The binder covers a largely helical surface on a permease prefix domain 1-containing protein from Bacillaceae, where charged and polar side chains lie among hydrophobic ones. All structures and binding outcomes here come from computation, not measurement.

Target sequence: MNHLRKHVDELFKEIPDSGKKATIMQEVMQNLEEKVLDLMEQGKAEDDAINKAIVEFGDIEDLKKSLM

Starting nanobody: QVQLVESGGGPVEAGGSLRLSCAASGRTFDIGSMAWFRQAPGKEREFLSVLSLISDSASIADSVKGRFTMSRDPAKITVYLQMNGLKPEDTAVYYCAASERLLLYRYDDPRKYDDWGQGTQVTVSS

Predicted structure:
């Protein structure tokens, strides 16, 4: 799960810190974790599930725009 | 404990339009997402659209993309479903739902939603 946190941090690195940014990043983390767990329940190894979850996670540009 | 009240349903001719509203009251600070579902007789509830009240991002089901649009009133906790090009197949009870979370994954699962309205009937005649 450390890879997920690094990925989310990278997605939002150019956005100024705020309480709203922290809330949205936490929600994105929770949604990604749920997807990883579902993929592992389907039989994927943790690293494969993490990579697939990141690649298949939808476009978050609207979320990032809400923070600018 | 959030109360959701849908309005704007009714009879409409095929090809017509309706705008549904859902007003939220009660503990509305805790709402992160609001969604529209519908249920035709004898069928499972069908996801239509979800909107984040945290980020204002929205997703819409492929089956209604291009015809239905979800939006919100920025001044209050009210969401809308604009339905254009209505067909007899759109006849259903339309439900508003709310979750305390920002839903980005499996938001088409009704079990992700904590609060539901009583629904408003939309009937599309030929």
């Amino acid at each position: 799960m450390n890879h997920l946190r690094k990925h989310v941090d990278e997605l939002f690195k150019e956005i100024p810190d705020s309480g709203k940014k922290a809330t949205i990043m936490q929600e994105v983390m929770q949604n990604l974790e749920e997807k990883v767990l579902d993929l592992m329940e389907q039989g994927k190894a943790e690293d494969d599930a993490i990579n697939k979850a990141i690649v298949e996670f939808g476009d978050i540009e609207d979320l990032k725009k809400s923070l600018m | 404990q959030v109360q959701l009240v849908e309005s704007g349903g009714g009879p409409v001719e095929a090809g017509g339009s309706l705008r549904l509203s859902c007003a939220a009251s009660g503990r509305t600070f805790d709402i992160g997402s609001m969604a529209w579902f519908r249920q035709a007789p004898g069928k499972e509830r069908e996801f239509l659209s979800v909107l984040s009240l945290i980020s204002d991002s929205a997703s819409i089901a492929d089956s209604v993309k291009g015809r239905f649009t979800m939006s919100r009133d920025p001044a209050k906790i009210t969401v809308y479903l604009q339905m254009n090009g209505l067909k007899p197949e759109d006849t259903a009870v339309y439900y508003c739902a709310a979750s305390e979370r920002l839903l980005l994954y499996r938001y088409d699962d009704p079990r992700k939603y904590d609060d539901w309205g009583q629904g408003t009937q939309v009937t599309v005649s030929s």

Numbering runs sequentially along each chain, rather than by an antibody scheme. The binder initially meets the target through two loops, CDR2 and CDR3. Each design makes replacements in the best binder so far, called the working design, and is compared with it.

## Design 1

Problem: What verdict would you give serine 55 to threonine with leucine 102 to valine?

Solution: Unfavourable; predicted binding goes down. In CDR2, Thr55 rests against the target's Leu63, as serine does. In CDR3, the shorter Val102 keeps a backbone hydrogen bond to the target's Asn31 but loses leucine's contacts with Glu27 and Leu63. Either replacement could be responsible, and neither is kept.

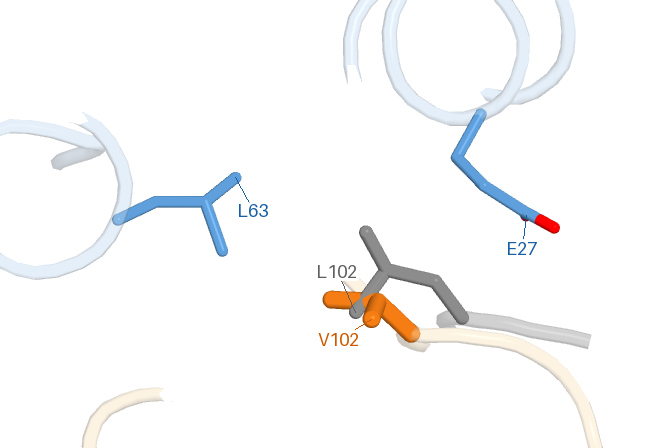
Leucine 102 to valine near the target's Glu27 and Leu63, with the old side chain gray, the new one orange and target residues blue. The close-ups each come from a single predicted structure, whose polar contacts are dashed; only those that persist from model to model count as bonds in the text.

## Design 2

Problem: Verdict on leucine 102 to glutamine with leucine 103 to lysine?

Solution: Strongly detrimental to predicted binding, and the binder cannot be placed reliably. Leu102 lies against the target's Glu27 and Leu63, while Leu103 only grazes Asn31. Making both polar may remove useful hydrophobic surface from CDR3, so both leucines stay.

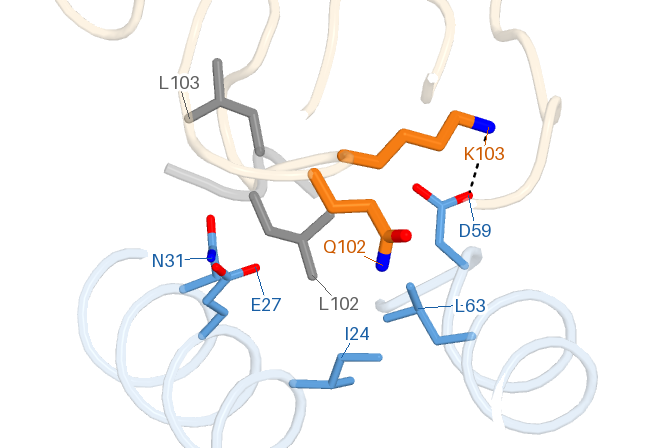
Leucine 102 to glutamine and leucine 103 to lysine, with the target's Glu27, Asn31 and Leu63.

## Design 3

Problem: Could you tell me whether leucine 53 to tryptophan with serine 55 to aspartate improves affinity?

Solution: No, predicted affinity is about steady. Neither residue at 53 makes lasting contact, and Asp55 only brushes the target's Leu63. The binder's Ile54 gains contact with Leu63 and its Leu103 with Glu27, while its Leu102 and Leu104 lose some contacts. These shifts may cancel, and the starting binder remains the working design.

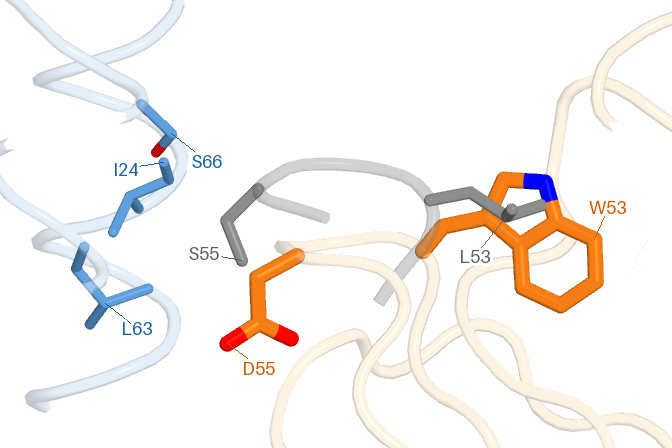
Serine 55 to aspartate and leucine 53 to tryptophan, with the target's Ile24, Leu63 and Ser66.

## Design 4

Problem: Give me a call on serine 57 to lysine: keep, cut or indifferent?

Solution: Keep; predicted binding improves. In CDR2, Ser57 skims the target's Asp62 and Leu63, whereas Lys57 lightly reaches Asp59 and Asp62. A positive charge near these acids plausibly helps even without close contact. Although the binder's Leu104 loses contact with the target's Val28, this becomes the working design.

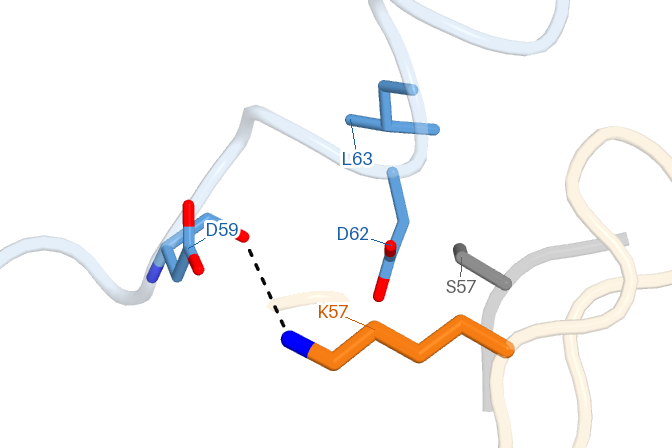
Serine 57 to lysine, with the target's Asp59, Asp62 and Leu63.

## Design 5

Problem: Does arginine 101 to threonine undermine what the working design does well?

Solution: Yes, predicted binding weakens. Arg101 in CDR3 forms a salt bridge with the target's Glu27, which the short, neutral threonine hardly reaches. Losing that charge pairing probably explains the drop, and arginine stays.

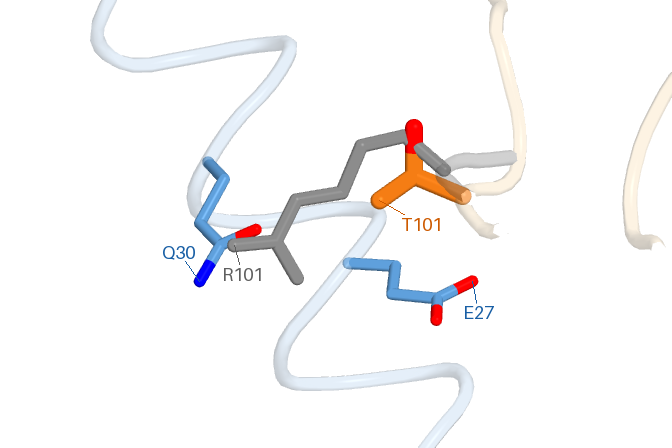
Arginine 101 to threonine, with the target's Glu27 and Gln30.

## Design 6

Problem: With Lys57 in the binder, what verdict would you give serine 55 to threonine plus leucine 102 to valine?

Solution: Very unfavourable; predicted binding falls sharply. Thr55 retains the target's Leu63 but loses the contact serine now makes with Asp62. Val102 keeps its backbone hydrogen bonds but no longer reaches Leu63, and the binder's Arg101 switches from the target's Glu27 to Glu34. The pair is dropped, with the blame unresolved.

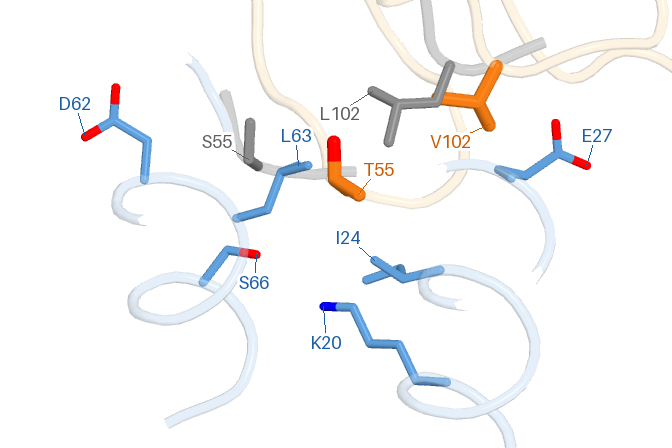
Leucine 102 to valine and serine 55 to threonine, with the target's Glu27, Asp62 and Leu63.

## Design 7

Problem: Verdict on arginine 101 to serine with tyrosine 105 to asparagine?

Solution: Strongly detrimental in the prediction, with no dependable binding position. Serine cannot reproduce the salt bridge to the target's Glu27. Tyr105 in CDR3 lies along the target's Glu34, Lys35 and Asp38 and hydrogen bonds to Asp38, a span probably beyond asparagine. Neither replacement is kept.

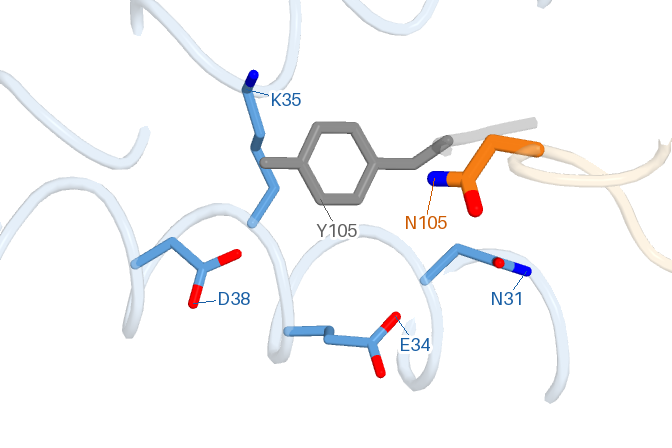
Tyrosine 105 to asparagine, with the target's Asn31, Glu34, Lys35 and Asp38.

## Design 8

Problem: Could you tell me whether serine 55 to threonine alone improves affinity?

Solution: No, predicted affinity drops. Ser55 sits against the target's Asp62 and Leu63, while Thr55 sits against Leu63 and Ser66. The extra methyl group may fit poorly here, which could also contribute to the results of designs 1 and 6. Serine stays.

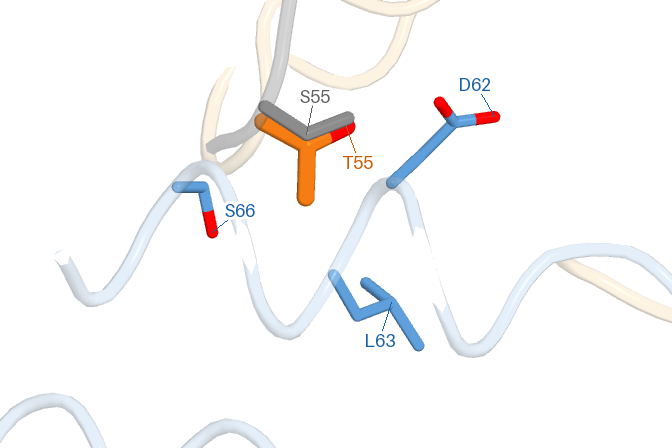
Serine 55 to threonine, with the target's Asp62, Leu63 and Ser66.

## Design 9

Problem: Keep, cut or indifferent on leucine 102 to glycine with leucine 104 to aspartate?

Solution: Cut; predicted binding is far worse, and the binder's placement becomes uncertain. Both leucines contact the target's Leu63, and Leu104 also meets its Phe57. Glycine removes a side chain and aspartate brings charge to this hydrophobic patch, so both are plausible causes.

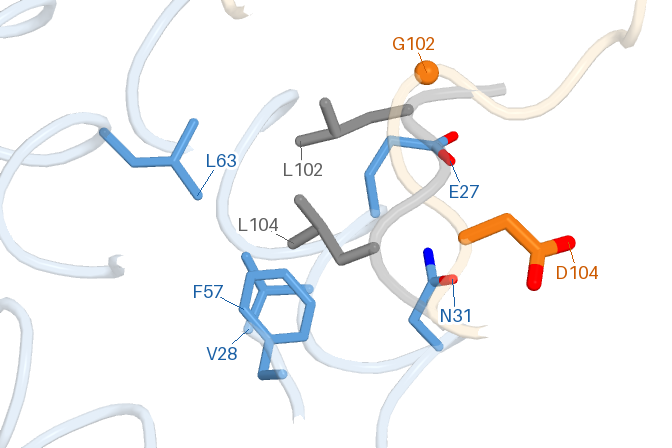
Leucine 104 to aspartate and leucine 102 to glycine, with the target's Val28, Phe57 and Leu63.

## Design 10

Problem: Does arginine 106 to asparagine undermine the working design?

Solution: Yes, predicted binding suffers badly. Arg106 in CDR3 forms a salt bridge with the target's Asp38, while asparagine finds no stable partner. The neighbouring Tyr105 also shifts from the target's Glu34 and Asp38 toward Asn31 and Leu32. Arginine seems to anchor this part of the loop, and it stays.

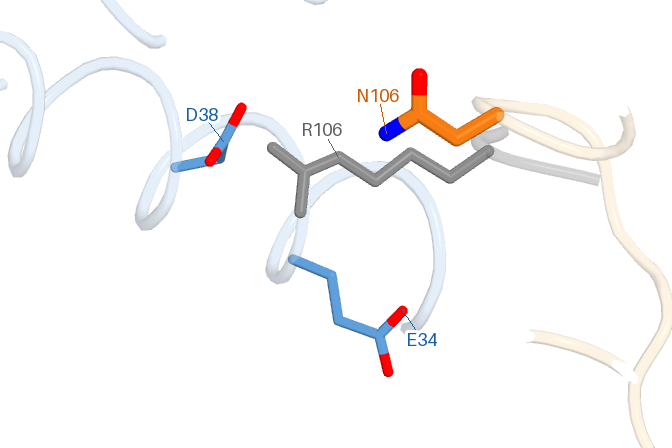
Arginine 106 to asparagine, with the target's Glu34 and Asp38.

## Design 11

Problem: What verdict would you give tyrosine 105 to tryptophan?

Solution: Very unfavourable; predicted binding plunges, and no trustworthy complex emerges. Tryptophan is still aromatic, but it is bulkier and lacks the hydroxyl with which tyrosine can hydrogen bond to the target's Asp38. The site appears to need that particular shape and chemistry, so tyrosine stays.

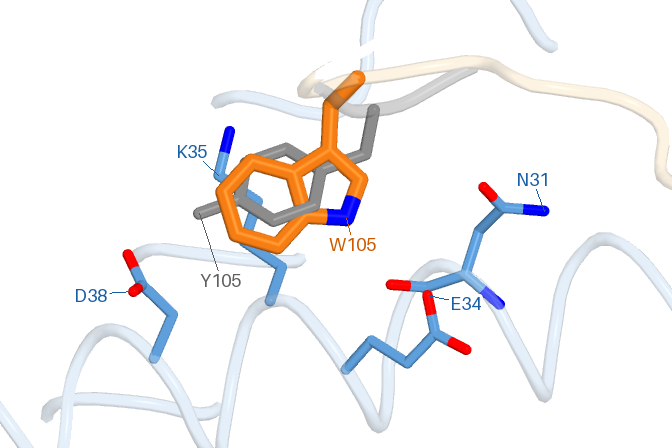
Tyrosine 105 to tryptophan, with the target's Glu34, Lys35 and Asp38.

## Design 12

Problem: Verdict on lysine 57 to aspartate with leucine 104 to methionine?

Solution: Strongly detrimental to predicted binding. Met104 preserves leucine's contacts with the target's Asn31, Phe57 and Leu63. The binder's Asp57, however, places a negative charge close to the target's Asp62. Repulsion is the likelier cause, though methionine is not tested alone, and both are discarded.

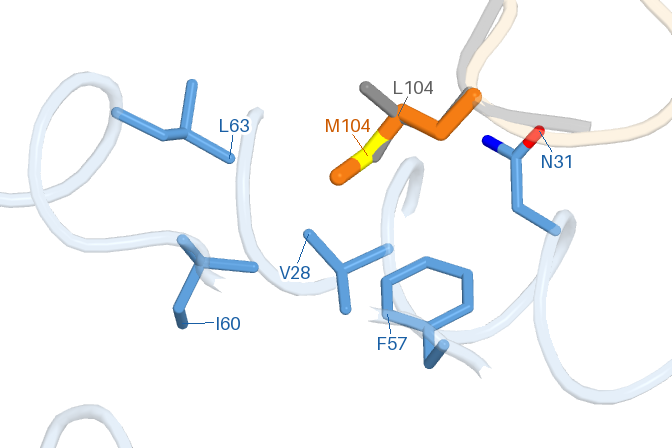
Leucine 104 to methionine, with the target's Asn31, Phe57 and Leu63.

## Design 13

Problem: Could you tell me whether leucine 103 to asparagine with arginine 106 to leucine improves affinity?

Solution: No, predicted affinity drops steeply, and the model cannot settle on a placement. Leu103 has only a glancing contact with the target's Asn31 to lose, but leucine at 106 cannot form a salt bridge with Asp38. That reading fits design 10, though Asn103 may contribute. Neither is kept.

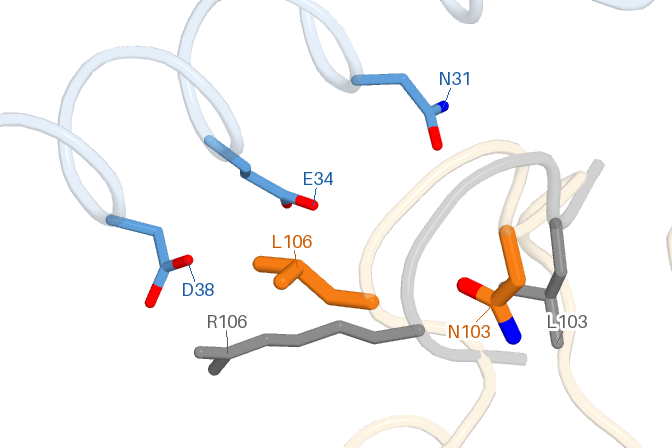
Arginine 106 to leucine and leucine 103 to asparagine, with the target's Asn31, Glu34 and Asp38.

## Design 14

Problem: What is your call on leucine 104 to glutamate with tyrosine 105 to lysine?

Solution: Cut; predicted binding worsens greatly, leaving the binder's position in doubt. Glutamate would put a charge where leucine meets the target's Phe57 and Leu63, and lysine would remove the ring lying along the target's Glu34 and Lys35. Both changes probably cost close packing.

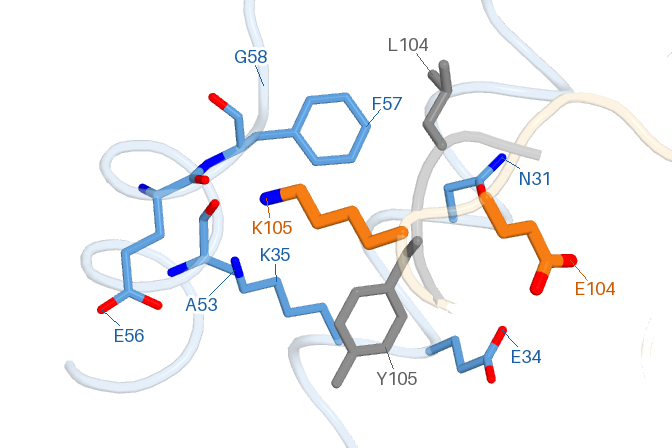
Tyrosine 105 to lysine and leucine 104 to glutamate, laid onto the working design's pose near the target's Asn31, Glu34, Lys35 and Phe57.

## Design 15

Problem: Does serine 52 to isoleucine with leucine 102 to valine undermine the working design?

Solution: No, it builds on it, and predicted binding improves. Ser52 in CDR2 has no lasting contact, whereas Ile52 just reaches the target's Leu63. Val102 here keeps leucine's backbone hydrogen bonds to the target's Glu27 and Asn31 and its packing against Glu27 and Leu63. Extra hydrophobic cover near Leu63 may help, but neither replacement can be credited alone. Both enter the working design.

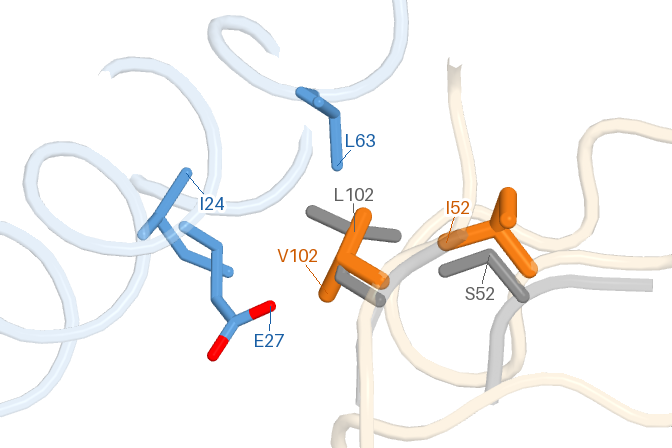
Leucine 102 to valine and serine 52 to isoleucine, with the target's Ile24, Glu27 and Leu63.

## Design 16

Problem: In this new setting, what verdict would you give serine 55 to threonine?

Solution: Very unfavourable; predicted binding falls a long way. Thr55 keeps serine's contacts with the target's Asp62 and Leu63, but the binder's Val102 and Leu104 both lose Leu63. The branched side chain may disturb how the loops fit around that residue. Serine stays.

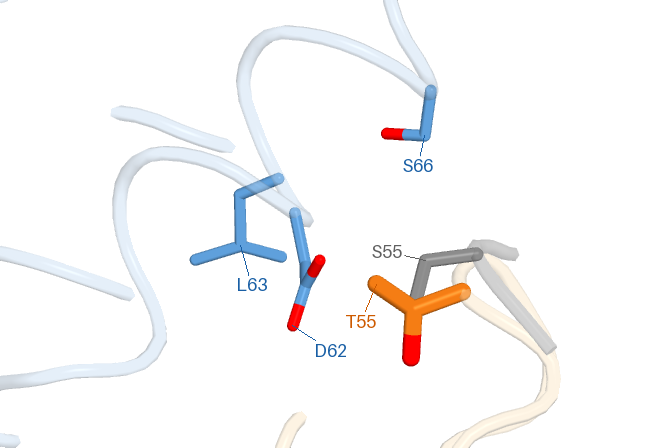
Serine 55 to threonine, with the target's Asp62, Leu63 and Ser66.

## Design 17

Problem: Verdict on valine 102 to proline?

Solution: Strongly detrimental to predicted binding. Pro102 still touches the target's Glu27 but loses Leu63 and the backbone hydrogen bonds to Glu27 and Asn31. Proline has no amide hydrogen to donate and constrains the loop, which probably explains the loss. Valine stays.

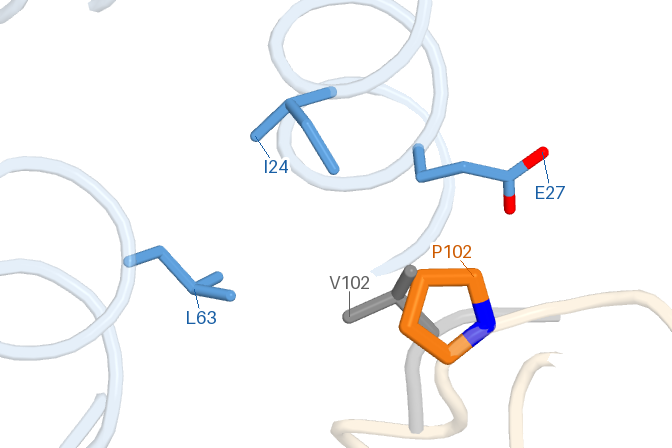
Valine 102 to proline, with the target's Ile24, Glu27 and Leu63.

## The final design

The best binder is design 15, carrying serine 52 to isoleucine, serine 57 to lysine and leucine 102 to valine. It is predicted to bind far better than the start. In its confidently modelled interface, Lys57 forms a salt bridge with the target's Asp62.

Final sequence: QVQLVESGGGPVEAGGSLRLSCAASGRTFDIGSMAWFRQAPGKEREFLSVLILISDKASIADSVKGRFTMSRDPAKITVYLQMNGLKPEDTAVYYCAASERVLLYRYDDPRKYDDWGQGTQVTVSS

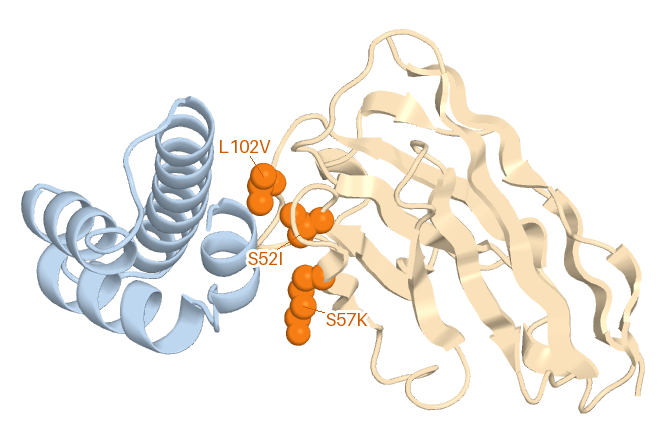
The final complex, with the target pale blue, the binder pale orange and side chains that differ from the start as orange spheres.

## What this target wants

The predictions favour positive charges facing the target's acids: binder Lys57 at Asp62, Arg101 at Glu27 and Arg106 at Asp38. The binder's Lys112 also pairs with Glu34, though it is never varied.

They also favour hydrophobic cover for the target's Val28, Phe57 and Leu63, supplied by the binder's Leu104 and by leucine at 102, or valine there when paired with Ile52. The backbone at binder positions 102, 104 and 105 should stay free to hydrogen bond with the target's Asn31, and at 102 with Glu27 too. Position 105 prefers tyrosine, and 55 is well served by a small serine.

The replacements to avoid are threonine at 55, proline at 102, tryptophan at 105 and loss of either arginine at 101 or 106. Acids at 57 or 104 and glutamine or glycine at 102 also look unfavourable, though they are tested only alongside other replacements.